Interface mutations in a minibinder against a bacterial phosphohydrolase

The site on this bacterial phosphohydrolase posed a problem of mixed chemistry. Its largely helical surface combined aliphatic and aromatic side chains with serine, glutamate and arginine, so a binder had to cover nonpolar surface while leaving polar groups either paired or hydrated. All structures and outcomes described here were computed from a structural model and, though plausible, were not verified by measurement.

Target sequence: MPSARFEEAVVYAVRTHALQARKGGTVPYLAHLFAVASLVMEDGGSEDETIAALLHDAGEDQGGEPRLHDIGARFGSNVAAIVLGCSDTLDVPKPPWEQRKRDYVAHLRTATPEALRVSLTDKLHNARSMAADHAVAGDALWARFNAPRDAQAAYYRQLCDAFRARRDGGPMVAQLCATVEELFGS

Starting minibinder, 69 residues: QRPLTLYEVSRISMMTFMKYVKIWIANRAKKTPKETDAGKKLRKLYKKLKKTDDLIIFLALLIEIAEII

Predicted complex (target, then binder):
């Protein structure tokens, strides 16, 4: 049975992201958050990990460190720690794209198993979404991103390497890597 | 085998979550007194939510439900 904590987390995510859309389309951003939470559940993640998946972009995109503090107050310090562990930065303004992604990839090598699961499911849904968009838009897709195709390819290949190095990454690592290989031709 | 659209990727990926949400909304509707404005609205929205597999309709209904609770 879903808990009161789960209900509160869904309402929190909905209120935070209700008007937010995914890049290049009309699909609400909530669809991404719900997809990541769903993948966490399928991978055997805890309620804390599921809540963190719902909230994983709130600090990064919707308020920085004060938002993370609010998440900790409402959902507990473990949820806040997982959200922090999934973020590439809480800085406003954000550092340059390449620096953020380089630091994020390095972080995955020592991330907690909980932050690793949420990070993996997030990148898997992103990779699947990119593959779907690429099938329709072709190389025009890359104009939607802050970095060119080759930088995206290098990043996702580095993510695959980092996740494969973690024995606690689970079966979704193979799914991510297959999707990346299909998308970028590796 | 044709590639999945962004819509299809998102819907498939969130199927487990959609199932879980439908369960908790059903329970919340049962617990909210049916004679209240909130109880009436929630039961009406749940009937629609229960029937849908459409991602856009599901999310729109959930946003409305979140405003009640």
């Amino acid at each position: 049975m879903p808990s009161a904590r789960f209900e509160e987390a869904v309402v929190y995510a909905v209120r935070t992201h209700a008007l937010q859309a995914r890049k290049g389309g009309t699909v609400p951003y909530l669809a991404h958050l719900f997809a990541v939470a769903s993948l966490v559940m399928e991978d055997g993640g805890s309620e804390d990990e599921t809540i963190a998946a719902l909230l994983h972009d709130a600090g990064e995109d919707q308020g920085g460190e004060p938002r993370l503090h609010d998440i900790g107050a409402r959902f507990g310090s473990n949820v806040a720690a997982i959200v922090l562990g999934c973020s590439d930065t809480l800085d406003v303004p954000k550092p340059p794209w390449e620096q953020r992604k380089r630091d994020y990839v390095a972080h995955l090598r020592t991330a907690t198993p909980e932050a690793l699961r949420v990070s993996l499911t997030d990148k898997l849904h992103n990779a699947r979404s990119m593959a779907a968009d690429h099938a329709v838009a072709g190389d025009a897709l890359w104009a939607r991103f802050n970095a060119p195709r080759d930088a995206q390819a290098a990043y996702y290949r580095q993510l695959c390497d980092a996740f494969r190095a973690r024995r606690d990454g689970g079966p979704m690592v193979a799914q991510l890597c297959a999707t990346v290989e299909e998308l970028f031709g590796s | 085998q044709r590639p999945l659209t962004l819509y299809e990727v998102s819907r498939i990926s969130m199927m487990t979550f959609m199932k879980y949400v439908k369960i908790w909304i059903a329970n919340r509707a049962k617990k909210t007194p049916k004679e209240t404005d909130a109880g009436k609205k929630l039961r009406k929205l749940y009937k629609k939510l229960k029937k849908t597999d459409d991602l856009i309709i599901f999310l729109a209904l959930l946003i409305e439900i979140a405003e009640i609770i």

The binder met the target mainly through its helices 1 and 3. Each mutant was compared with the parent, meaning the best design at that point, initially the starting sequence. All mutations were in the binder.

1. For the binder carrying M14S, predicted association with the target was on par with the parent's. In helix 1, M14 had lain against target A31, F34 and A35. Serine kept the F34 contact and formed a hydrogen bond to the A35 backbone, while binder F17 lost contact with target V10. The new bond may have offset the lost packing. The parent was retained.

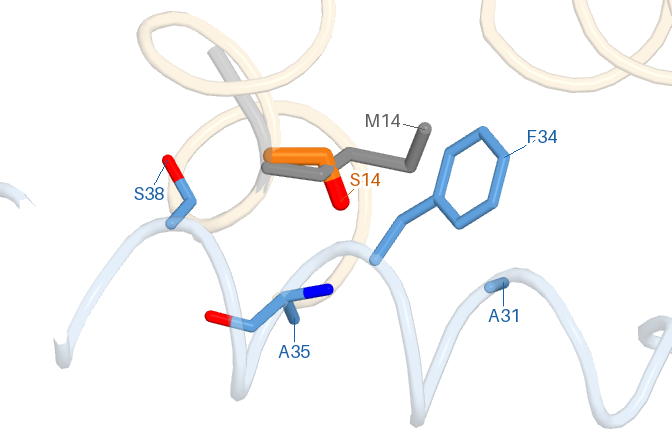
M14S beside target A31, F34, A35 and S38, with the old side chain in gray, the new one in orange and target residues in blue. Only one of the repeated predictions is pictured each time, with dashes for its possible hydrogen bonds; the description keeps to bonds found in a majority of the models.

2. L62D was predicted to reduce affinity compared with the parent. L62, in helix 3, had covered target V10, V14 and F34, whereas the mutant could not be placed reliably. Aspartate would probably have to shed water against this nonpolar patch without gaining a partner for its charge.

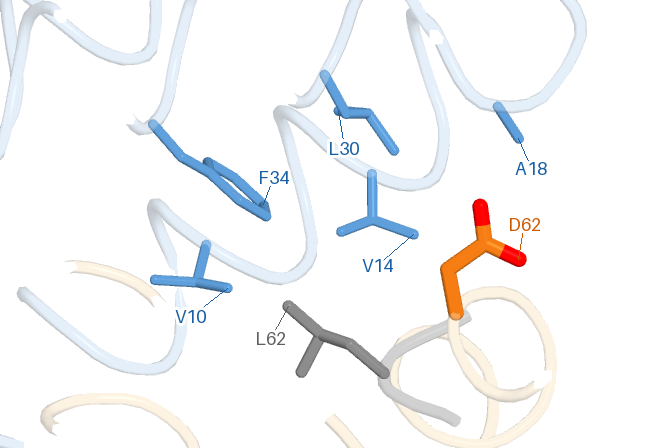
L62D laid onto the parent's pose, with target V10, V14, L30 and F34.

3. In silico, the affinity of the V9Q, T16Y and V21W mutant declined relative to the parent. Along helix 1, V9 had contacted target R128, V21 had met target F6, and T16 had hydrogen-bonded to target S38 and E42. The mutant's binding geometry was uncertain. The larger side chains may have crowded the interface, but their effects could not be separated.

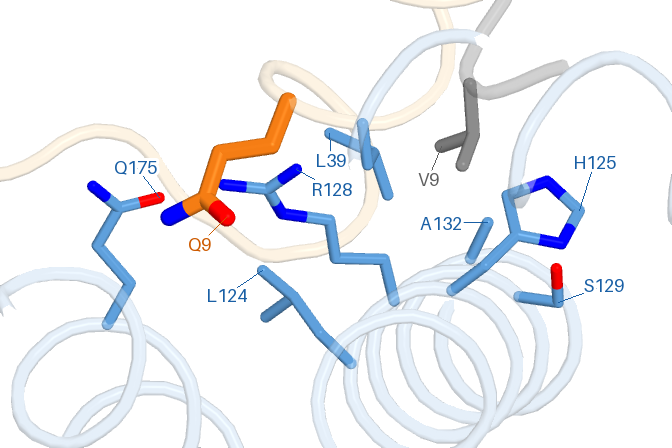
V9Q superimposed on the parent's pose, near target H125, R128, S129 and A132.

4. Following S13W, the modelled complex was less stable. S13, in helix 1, had sat against target A35 and made a backbone hydrogen bond with target S38. No dependable arrangement emerged for the mutant, and an indole ring was plausibly too large for so close an approach between helices.

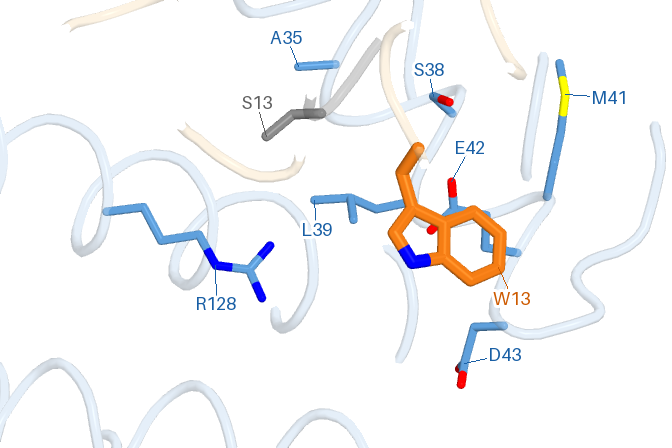
S13W laid onto the parent's pose, with target A35, S38, L39 and E42.

5. Together, L59F, L62Y and I69Y left the binder's predicted hold on the target looser than the parent's. In helix 3, L59 had rested on target P28, A31 and F34, and L62 on target V10, V14 and F34. The terminal I69 had touched target E7. Aromatic rings may have fitted poorly where aliphatic groups had been, although the mutant's contacts were unresolved and no single mutation could be blamed.

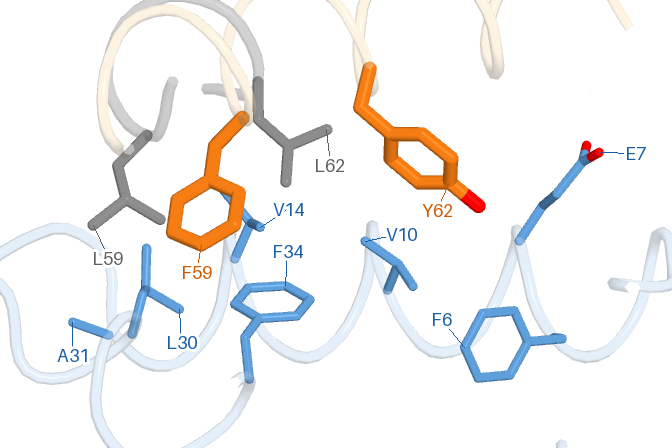
L59F and L62Y beside target V10, V14, L30, A31 and F34.

6. The predicted change in binding for T5I, F58Y and I69K was a decrease. In the parent, loop residue T5 only grazed target A132, F58 in helix 3 only brushed target F34, and I69 lay against target E7. Lysine might in principle have paired with that glutamate, but there was no reliable model of the mutant complex. These peripheral contacts did not explain the loss.

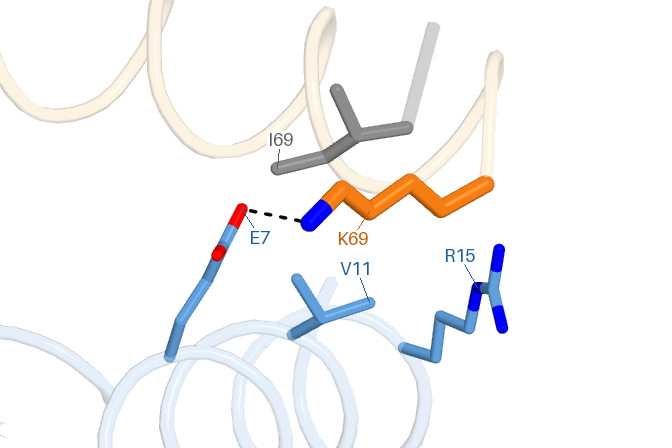
I69K beside target E7, V11 and R15.

7. For the binder carrying L59I, computed association was strongly favored over that of the parent. Isoleucine kept leucine's contacts with target P28, A31 and F34 and also reached target L30, while binder L6 lost contact with target V27. Moving the branch closer to the backbone preserved size and hydrophobicity, so a better match in shape was the likely cause. This mutant became the parent.

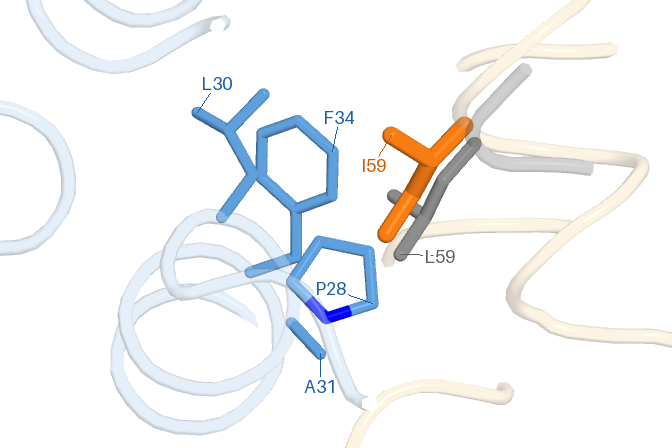
L59I beside target P28, L30, A31 and F34.

8. The combination of L6F, I59E and I63L was predicted to reduce affinity sharply. L6 in helix 1 had contacted target S129, I63 in helix 3 had met target V14, and I59 had occupied the nonpolar patch around target L30 and F34. The mutant had no well-defined placement. A carboxylate on that patch was a plausible liability, though I59E was not tested alone.

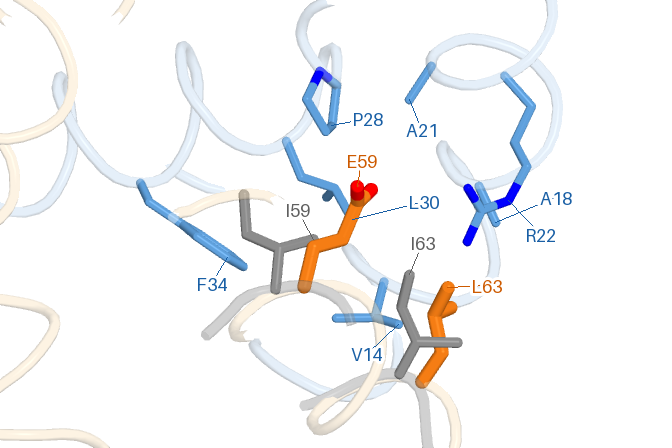
I59E and I63L beside target V14, A18, P28, L30 and F34.

9. The computed affinity of the I56S mutant fell below the parent's. I56, in helix 3, had leaned on P28 in a target loop, which serine scarcely reached. Binder F17 also lost its packing against target S38, and binder Y20 and V21 lost theirs against target F6. A small polar side chain probably covered the proline ring poorly and let the binder shift.

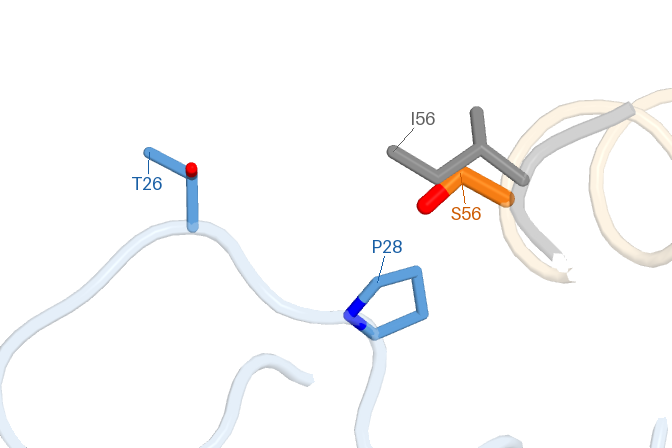
I56S beside target T26 and P28.

10. Following F17M, I59V and A66F, the complex was predicted to be much less stable. F17, in helix 1, had nested among target F6, V10, F34, A37, S38 and L54. In helix 3, I59 had covered the patch around target L30, and A66 had lain against target V11 with a backbone hydrogen bond to target R15. The mutant could not be positioned with confidence. Lost packing at binder positions 17 and 59 or crowding at 66 could each have contributed.

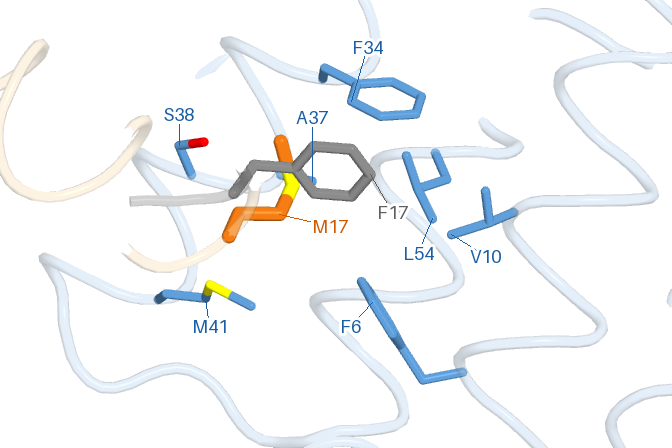
F17M among target F6, V10, F34, S38 and L54.

11. S13L left the modelled hold on the target far looser than the parent's. Serine had fitted closely against target A35 and S38, and the leucine mutant yielded no trustworthy complex. Since both an aliphatic and an aromatic replacement had fared worse, limited space was the simplest inference.

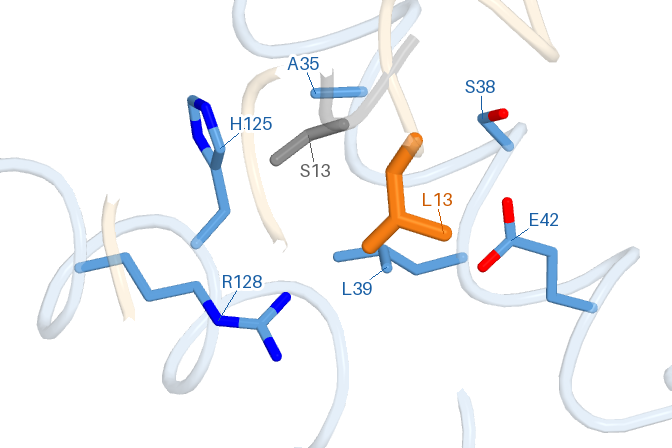
S13L superimposed on the parent's pose, with target A35, S38, L39 and R128.

12. For M14F, the computed change in binding was a large decrease. Phenylalanine retained methionine's contact with target F34 but lost target A31 and A35. Binder A66 gained contact with target V14, while binder V21 and F58 parted from target F6 and F34, respectively. Because serine had been tolerated here, the rigid bulk of the ring was a likelier cause than the absence of methionine.

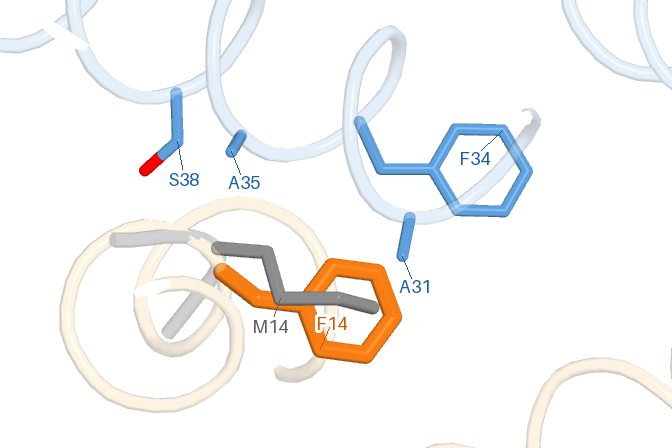
M14F beside target A31, F34, A35 and S38.

13. For the binder carrying V9Y, F17Y and Y20A, predicted association was strongly disfavored relative to the parent. In helix 1, V9 had touched target R128, F17 had filled the pocket around target F6 and F34, and Y20 had covered target P2, F6 and M41. The new contacts could not be established. Burying a hydroxyl at position 17 or removing the ring at 20 may have been costly, but neither was isolated from V9Y or from the other.

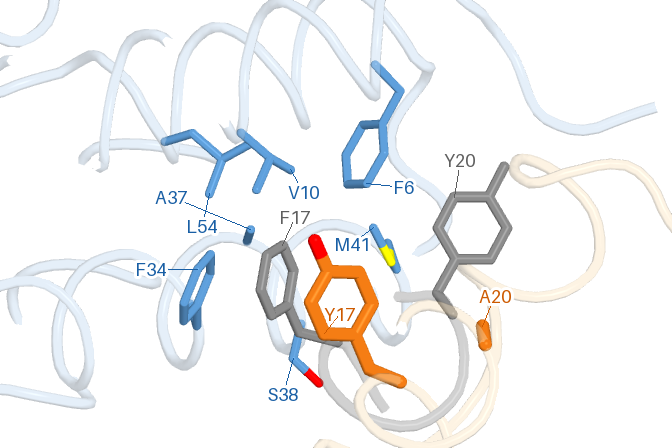
F17Y and Y20A beside target F6, V10, F34 and M41.

14. L62Y alone was predicted to lower affinity greatly compared with the parent. Leucine had packed against target V10, V14 and F34, and no credible binding mode was obtained with tyrosine. Taken with L62D, this suggested that the patch suited a medium-sized nonpolar side chain and accommodated added polarity or bulk poorly.

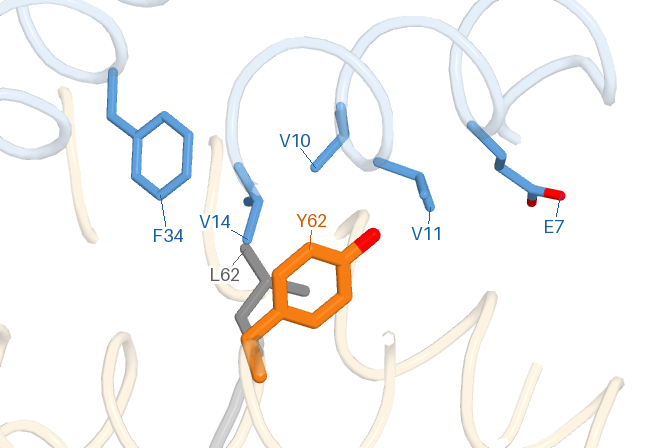
L62Y beside target E7, V10, V11, V14 and F34.

15. In silico, the affinity of the M14Y, F17R and I63A mutant declined steeply. M14 and F17 had both rested on target F34 and its neighbours, and I63 on target V14. The mutant's placement was unreliable. A ring at position 14, a charge in the nonpolar pocket at 17 and a shortened side chain at 63 were all possible causes.

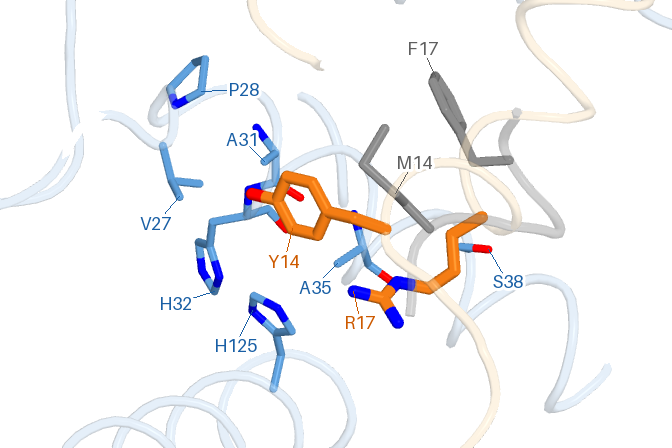
F17R and M14Y laid onto the parent's pose, with target A31, H32, A35 and S38.

16. Following W24M, the modelled complex was much more stable. W24, in helix 1, had contacted target P2, E7 and V10 and hydrogen-bonded to E7. Methionine gave up that bond but kept the packing and added target F6. Binder L6, R28 and A66 also gained packing against target V27, E7 and V14, respectively. The slimmer, flexible side chain probably let the binder settle more closely. This mutant, which retained L59I, became the parent.

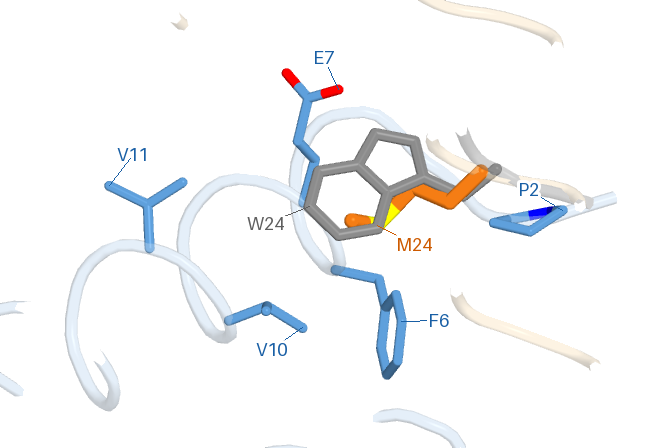
W24M beside target P2, F6, E7 and V10.

17. Together, S10V, R11K and V21A left the predicted hold on the target tighter than the parent's. In helix 1, S10 had only skimmed target A31, A35 and H125, whereas valine packed against A31. Binder position 11 made no persistent target contact as either arginine or lysine. Alanine at 21 lost the contact with target F6, and binder F17 lost target A37. The new nonpolar contact may have outweighed these losses, but the gain could be assigned only to the set. All three mutations were kept.

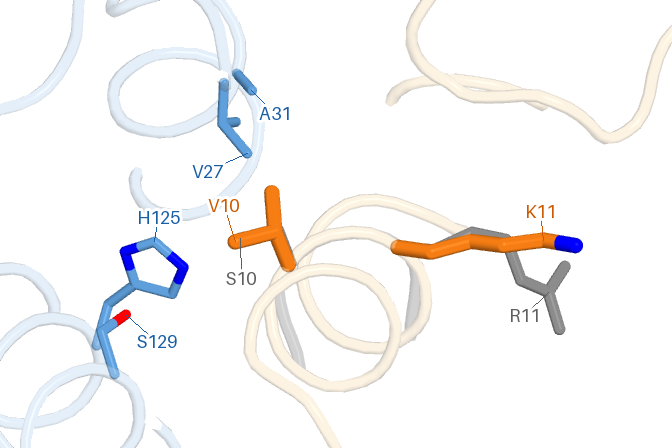
S10V and R11K beside target V27, A31, H125 and S129.

The best design overall carried S10V, R11K, V21A, W24M and L59I. It was predicted to bind far better than the starting design, and its interface was modelled with confidence.

Final sequence: QRPLTLYEVVKISMMTFMKYAKIMIANRAKKTPKETDAGKKLRKLYKKLKKTDDLIIFIALLIEIAEII

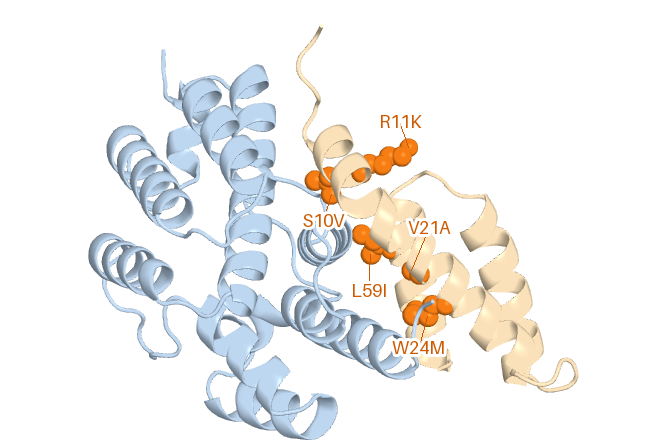
The whole final complex, with the target in pale blue, the binder in pale orange and side chains that differ from the start as orange spheres.

The predictions favored closely fitted nonpolar side chains over added bulk. On binder helix 3, they favored isoleucine at 59 against target P28, L30, A31 and F34, leucine at 62 against target V10, V14 and F34, and isoleucine over serine at 56 against target P28. On helix 1, they favored flexible methionine at 24, a small residue at 13, and methionine or serine at 14. Binder F17 and Y20 supplied aromatic packing around target F6 and M41, although neither was mutated alone. Polar contacts accompanied this core, with binder T16 hydrogen-bonded to target E42 and binder R28 in a salt bridge with target E7. The predictions disfavored large side chains at binder position 13, aromatic rings at 14 and 62, and charge facing the nonpolar surface, which was tested alone at 62 and only in combination at 17 and 59.